# Recognition of a bacterial NTF2 fold protein by a nanobody

The target is a bacterial NTF2 fold domain-containing protein, or possibly one domain of it.

Target sequence: MNLSHREPSLFSKTAWAVVFALLFSSVAIAEHSYTPPQGFVPDERTAISVAEAILTPIYGSNKIRSERPFKAMLKGDVWVVSGSLPRGWGGGVAVIELRKDDGRVLRVSHGK

Starting nanobody, numbered sequentially along the chain: EVQLVESGGGLVQAGGSLRLSCVASGIDIRGSILAWYRQPPGNERDWVATILGRNTYYADSVKGRFTVSRDNAKNTLYLQMNSLEPEDTATYYCWDFKRQIWGQGTLVTVSS

Folding the sequences together gives this model.
């Protein structure tokens, strides 16, 4: 005589299916998305190079060249890259903010 | 050794289209910041477009006409150029911002 007649509940089968789907989704997401270990903008030299490339068509090559050297400061996970004031000039310099991990341009300005 | 090799340049009539390729070797382009530059005859090398992770950036002169993209499986960067104008005549170069490496260039000539 069978003393254990309960079938596994539908919840147990559903729980397995959900766990299996979540595991596959996690693997698919990992393969689809990639970020370099040090981020897309890993260092100051890279940050400055990208910044000048983006700023130049916006403000003109002569203006951006005149504001060299550009300097980069890492604040958290954001590169803040700014130009230098030419000697004897009043006014602002170009500034761009780049996310270190994915390279997103967060702000572009030419301050006063 | 890291190399960038451009191809797909040629003679095209104004209003036409052309797709340039830049095949990378020695690096994984998924984690690279790559750009297209162009050097018109007798002029400086000008920035055209950058691909940075999932983000793309374009010079104003090419927005809406040019599209930068990549094929990770082929380790190749593309520049789709539509509605070409004589002013687009240039040698087009692929650039890696991190490694500061140019390709050898591919010539595009747009005739009226």

No measurements enter this account; every structure and outcome is a prediction.

## CDR1 and CDR2 around the target's Phe40 and Val105

The first variant combined I33L in CDR1 with Y57W in CDR2 and was predicted to reduce affinity sharply. In the starting design, the binder's Ile33 lay against the target's Phe40, Val41 and Val50. Its Tyr57 packed on the target's Ile54 and Val105 and hydrogen-bonded to the backbone of Gly103 and Val105. The variant could not be placed reliably on the target. Leucine branches differently from isoleucine, and tryptophan is bulkier than tyrosine and lacks its hydroxyl, so either could have spoiled the fit. The starting sequence remained the working design.

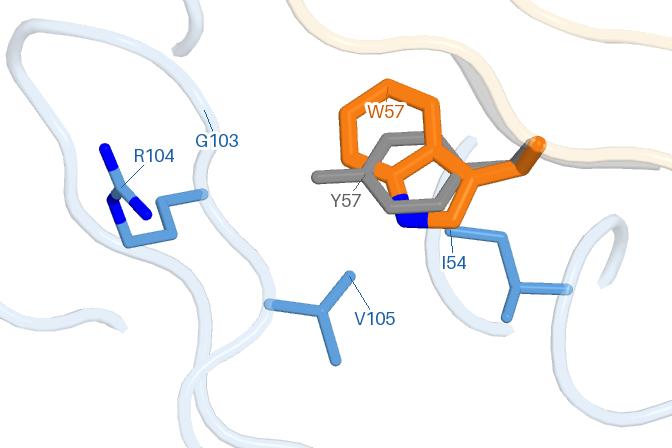
Y57W laid onto the earlier pose, with the old side chain gray, the new one orange and the target's Ile54, Gly103, Arg104 and Val105 blue. In every panel, a dashed line is a polar contact in that particular model; some don't hold up in repeat predictions, and the text doesn't count them.

The S32R variant was dropped, as it was expected to bind far worse. The binder's Ser32 only grazed the target's Phe40, and with arginine there no convincing complex emerged. A long, charged side chain may not have fitted where serine did.

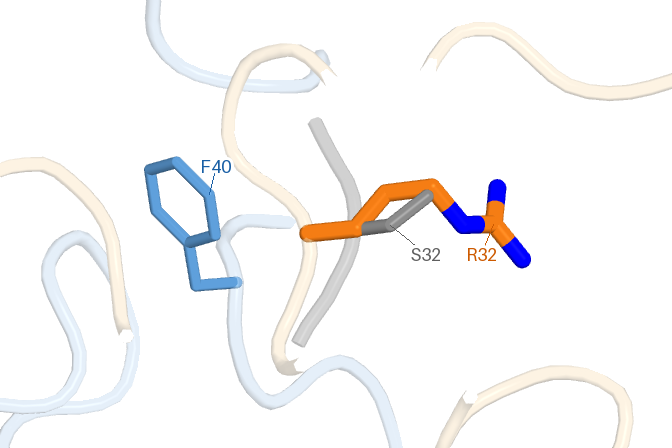
S32R laid onto the earlier pose, near the target's Phe40.

When Y57M was tried with R99L in CDR3, modelled binding fell. The binder's Arg99 had made only glancing contact with the target's Arg45, whereas methionine at 57 gave up both the ring and the hydroxyl of a well-connected tyrosine. That was the likelier cause, but the edits were not separated and the variant's pose was uncertain.

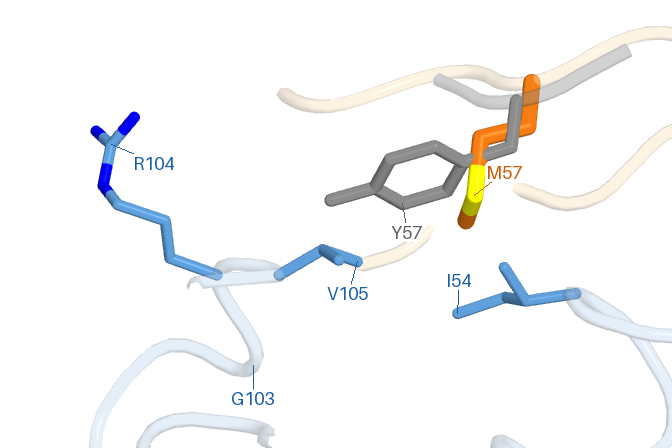
Y57M beside the target's Ile54, Gly103, Arg104 and Val105.

With S32N, the predicted interface was much poorer than that of the working design, and no dependable pose was found. Asparagine is neutral and only modestly larger than serine. Together with the arginine result, this suggested that the binder's position 32 was limited by size, perhaps through the packing of CDR1 itself.

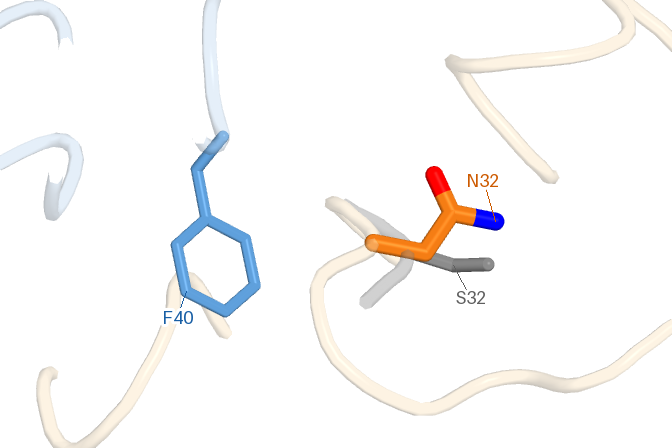
S32N laid onto the earlier pose, near the target's Phe40.

## CDR2 and the target's Asp102–Arg104 loop

Against the working design, N55F was predicted to make a better binder. The binder's Asn55 had hydrogen-bonded to the backbone of the target's Asp102, and phenylalanine instead packed against Asp102 and Arg104. Charged residues also offer nonpolar surface, and an aromatic ring can lie along their carbon atoms. This broader contact apparently outweighed the lost hydrogen bond, as well as the loss of packing between the binder's Ile33 and the target's Phe40. N55F was carried forward.

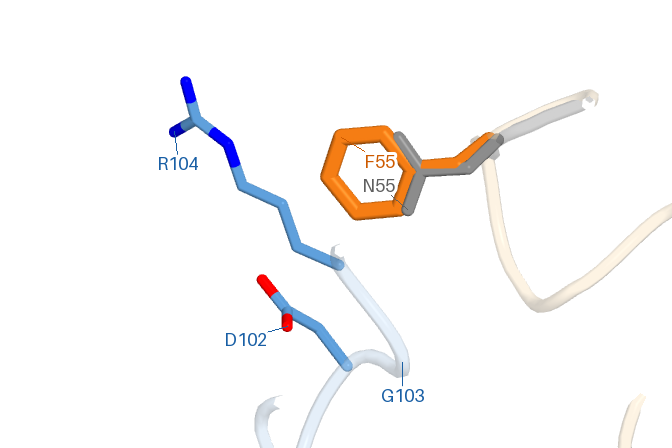
N55F beside the target's Asp102, Gly103 and Arg104.

The neighboring edit T56I was computed to reduce affinity and was not kept. Neither threonine nor isoleucine made lasting contact with the target, and the variant even regained a hydrogen bond, present at the start, between the binder's Gln100 and the target's Ser49. The contacts did not explain the decline.

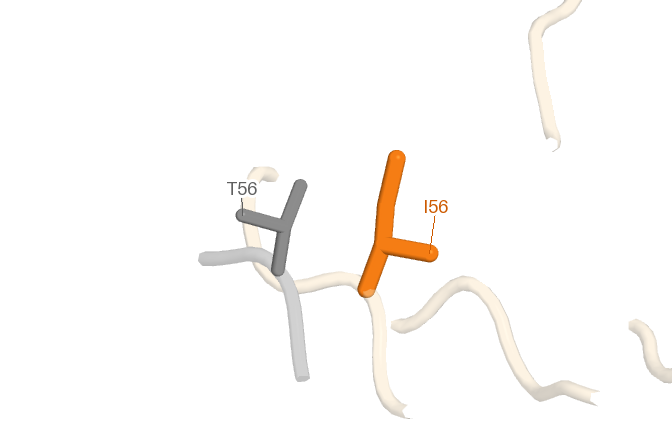
T56I, with no target residue close enough to be drawn.

## CDR1, CDR3 and the target's Pro36 and Arg45–Ala53 helix

The variant combining G31M, F97H and Q100R was expected to bind better and became the working design. In CDR1, Gly31 had merely brushed the target's Tyr34, Pro36 and Phe40, while methionine supplied a flexible nonpolar chain that rested on Pro36. In CDR3, Phe97 had covered the target's Ser49, Val50 and Ala53. Histidine gave up Ala53 but kept the other two and hydrogen-bonded to Ser49, as suits a polar ring on a partly polar surface. The binder's Arg100 packed on the target's Arg45 as Gln100 had, though it brought two positive charges close together. The gain belonged to the three edits jointly.

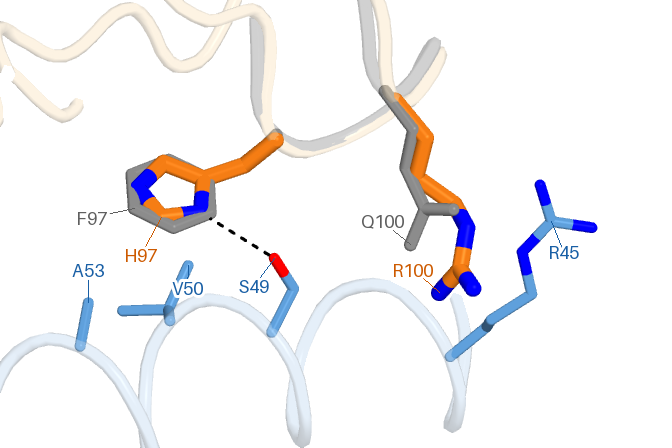
F97H and Q100R beside the target's Arg45, Ser49, Val50 and Ala53.

M31V was tried with G53M in CDR2; predicted binding dropped steeply, leaving no trustworthy pose. Valine might not have reached the target's Pro36 as Met31 did, although the still smaller glycine had been tolerated earlier. The binder's Gly53 lightly touched the target's Phe40, and methionine there could have crowded the interface or strained the loop. Neither effect was isolated.

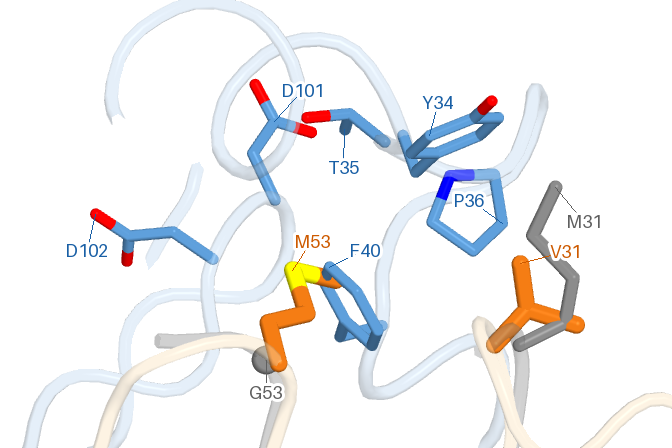
M31V and G53M laid onto the earlier pose, among the target's Tyr34, Pro36, Phe40 and Asp102.

## Arginines and aromatics across the three loops

For R30N with F55H, the modelled interface was far inferior to that of the working design. The binder's Arg30 had both packed against and hydrogen-bonded to the target's Tyr34, and its Phe55 had covered the target's Asp102, Gly103 and Arg104. Asparagine shortened the first side chain and histidine made the second smaller and more polar. Both contacts may have suffered, but the variant's placement was too uncertain to tell.

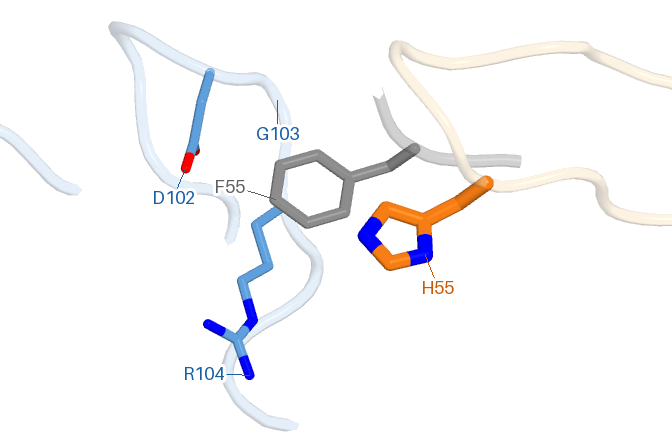
F55H beside the target's Asp102, Gly103 and Arg104.

R100N was predicted to leave a much poorer binder than the working design, with no well-defined binding mode. The edit removed the like-charge pairing of the binder's Arg100 with the target's Arg45, which might have seemed helpful. However, both glutamine and arginine had been long enough to pack on Arg45. The shorter asparagine perhaps was not, suggesting that reach mattered more than charge here.

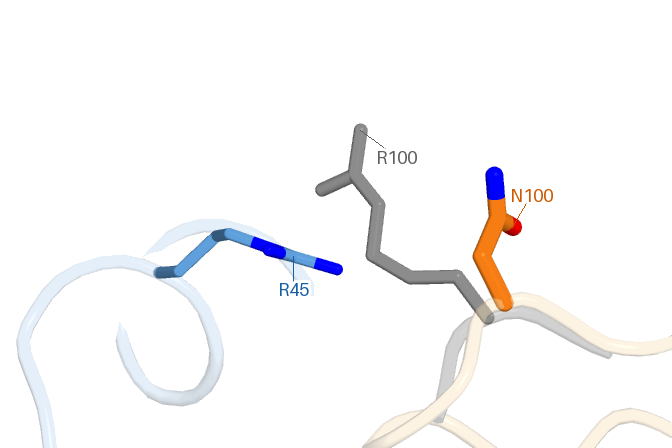
R100N laid onto the earlier pose, near the target's Arg45.

The pairing of F55R and A59M was computed to lower affinity greatly and yielded no reliable pose. Arginine at the binder's position 55 could in principle have paired with the target's Asp102, but it also faced the positive Arg104 and replaced a nonpolar ring. The binder's Ala59 already sat against the target's Pro57, so methionine may have been too large. Either edit could have been responsible.

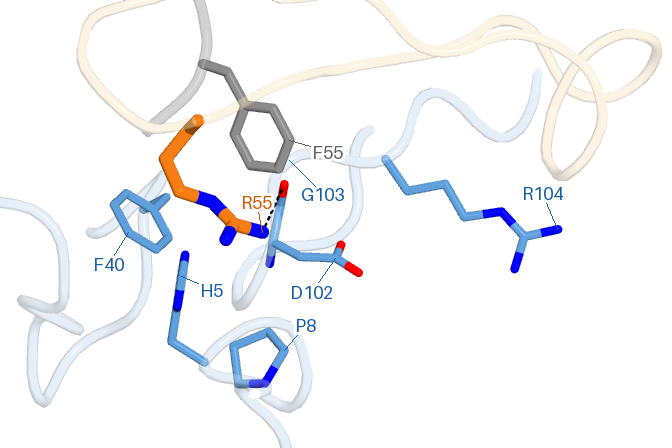
F55R with the target's Phe40, Asp102, Gly103 and Arg104 among the surrounding residues.

F55Q alone was expected to bind far worse and was discarded. No credible complex was obtained, and here the loss could be assigned to the binder's position 55. Polarity alone was not the explanation, since asparagine had been serviceable at the start. Glutamine plausibly matched neither asparagine's hydrogen-bond geometry nor phenylalanine's flat contact with the target's Asp102–Arg104 loop.

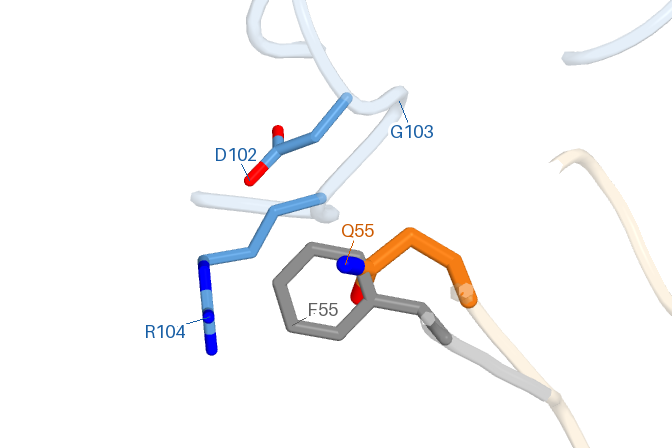
F55Q beside the target's Asp102, Gly103 and Arg104.

When R30D, G53S and R54E were tried together, modelled binding fell heavily and the pose became uncertain. The binder's Arg54 had formed a salt bridge with the target's Asp102, so glutamate would have turned attraction into repulsion. Aspartate also removed the long side chain that had engaged the target's Tyr34, and serine added bulk near its Phe40. The charge reversal at 54 was an obvious suspect, though it was not tested alone.

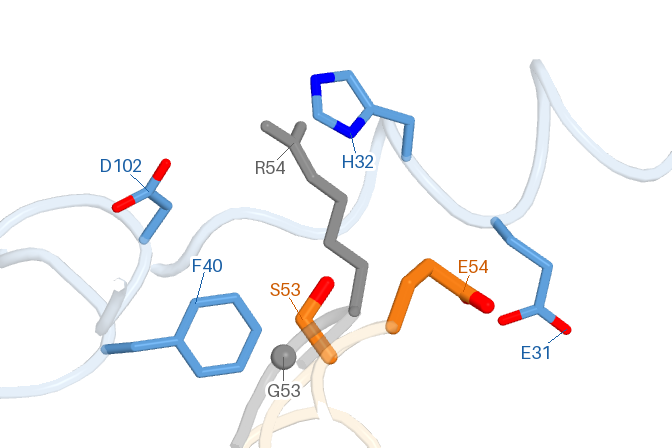
R54E and G53S laid onto the earlier pose, with the target's Glu31, His32, Phe40 and Asp102.

## Packing near the target's Pro42, Thr46, Val50 and Ile54

With S32A and I33V, the predicted interface was better than that of the working design, and both edits were adopted. At the binder's position 32, neither serine nor alanine now held a steady target contact, and alanine respected the apparent size limit. Ile33 had packed on the target's Val50, whereas the shorter valine only skimmed Phe40, Thr46 and Val50. New packing appeared elsewhere, between the binder's Met31 and the target's Tyr34 and between the binder's Lys98 and the target's Thr46. Trimming CDR1 may have let the neighboring residues settle closer, though each edit's share was unknown.

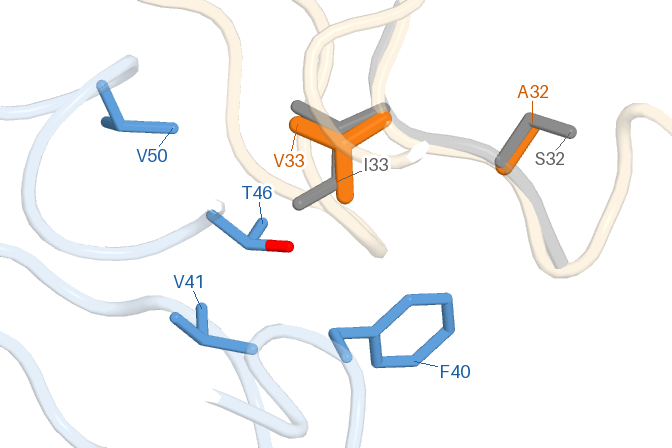
S32A and I33V with the target's Phe40, Val41, Thr46 and Val50.

Against the working design, I29V, T56I and K98R together were predicted to leave binding about unchanged, and they were not retained. The binder's positions 29 and 56 had no persistent target contact before or after. Its Lys98 had packed on the target's Pro42 and Thr46, while arginine kept only Pro42. Since T56I had been unfavorable alone, the edits may have offset one another, or its cost may have depended on the surrounding sequence.

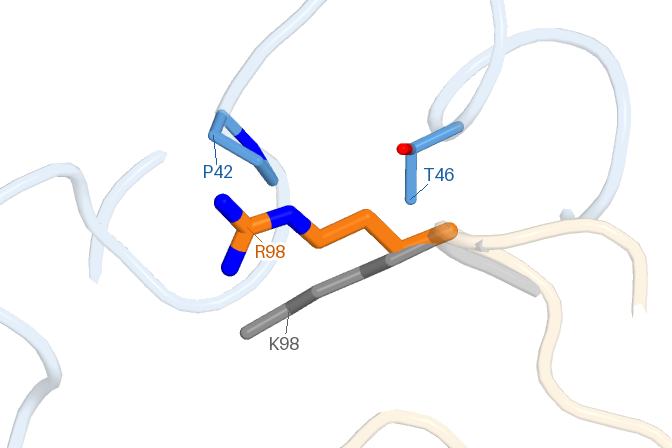
K98R beside the target's Pro42 and Thr46, with the earlier binder laid onto the new pose.

Y57K was computed to be a strongly affinity-reducing edit, and the variant had no reliable pose. Lysine offered no ring to lay against the target's Ile54 and Val105, and it brought a charge to that nonpolar patch. Its flexible chain was also unlikely to reproduce tyrosine's hydrogen bonds to the backbone of the target's Gly103 and Val105. This single edit showed the importance of the binder's Tyr57, which the tryptophan and methionine variants had only suggested.

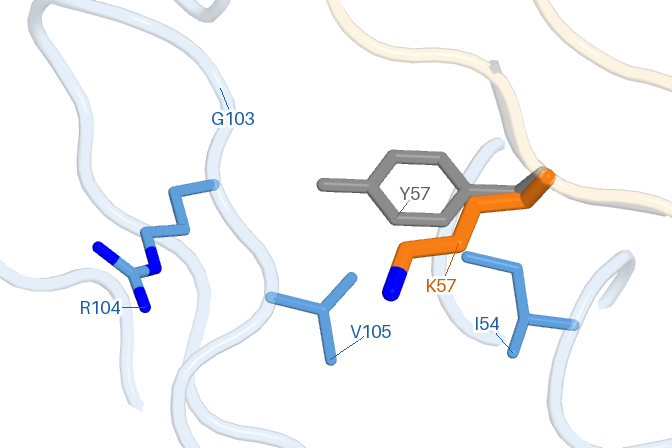
Y57K laid onto the earlier pose, beside the target's Ile54, Gly103, Arg104 and Val105.

## The whole interface

The best design carried G31M, S32A, I33V, N55F, F97H and Q100R. It was predicted to bind far better than the starting nanobody, and its interface was modelled with confidence.

Final sequence: EVQLVESGGGLVQAGGSLRLSCVASGIDIRMAVLAWYRQPPGNERDWVATILGRFTYYADSVKGRFTVSRDNAKNTLYLQMNSLEPEDTATYYCWDHKRRIWGQGTLVTVSS

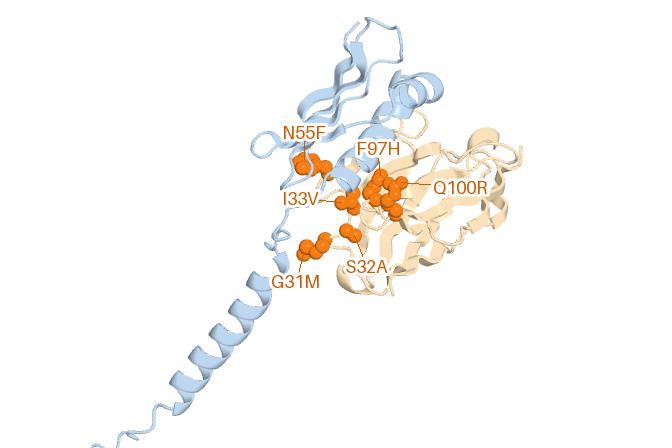
The final complex, with the target pale blue, the binder pale orange and the side chains that differ from the start as orange spheres.

The predictions favored a CDR2 that held the target's Asp102–Val105 loop with three kinds of side chain: a positive Arg54 opposite Asp102, a nonpolar aromatic Phe55 across Asp102–Arg104, and Tyr57, which combined packing on Ile54 and Val105 with backbone hydrogen bonds. In CDR3, they favored a design with the polar ring of His97 at the target's Ser49 and Val50, Lys98 along Pro42 and Thr46, and a long side chain at 100 near Arg45. In CDR1, they favored Met31 on the target's Tyr34 and Pro36, followed by a small residue at 32 and valine at 33, although these choices arose in combined edits.

The binder's Glu44 paired with the target's Arg65, its Trp47 covered the target's Ala53, Ile54 and Pro57, and its Leu52 packed on the target's Phe40, Val41 and Gly103. These three positions were never varied.

The clearest things to avoid in the binder, according to the predictions, were residues larger than serine at 32, glutamine at 55, lysine at 57 and asparagine at 100. Replacing Arg30, enlarging Gly53 or Ala59, and reversing the charge at 54 also appeared unfavorable, but only in variants that carried other edits.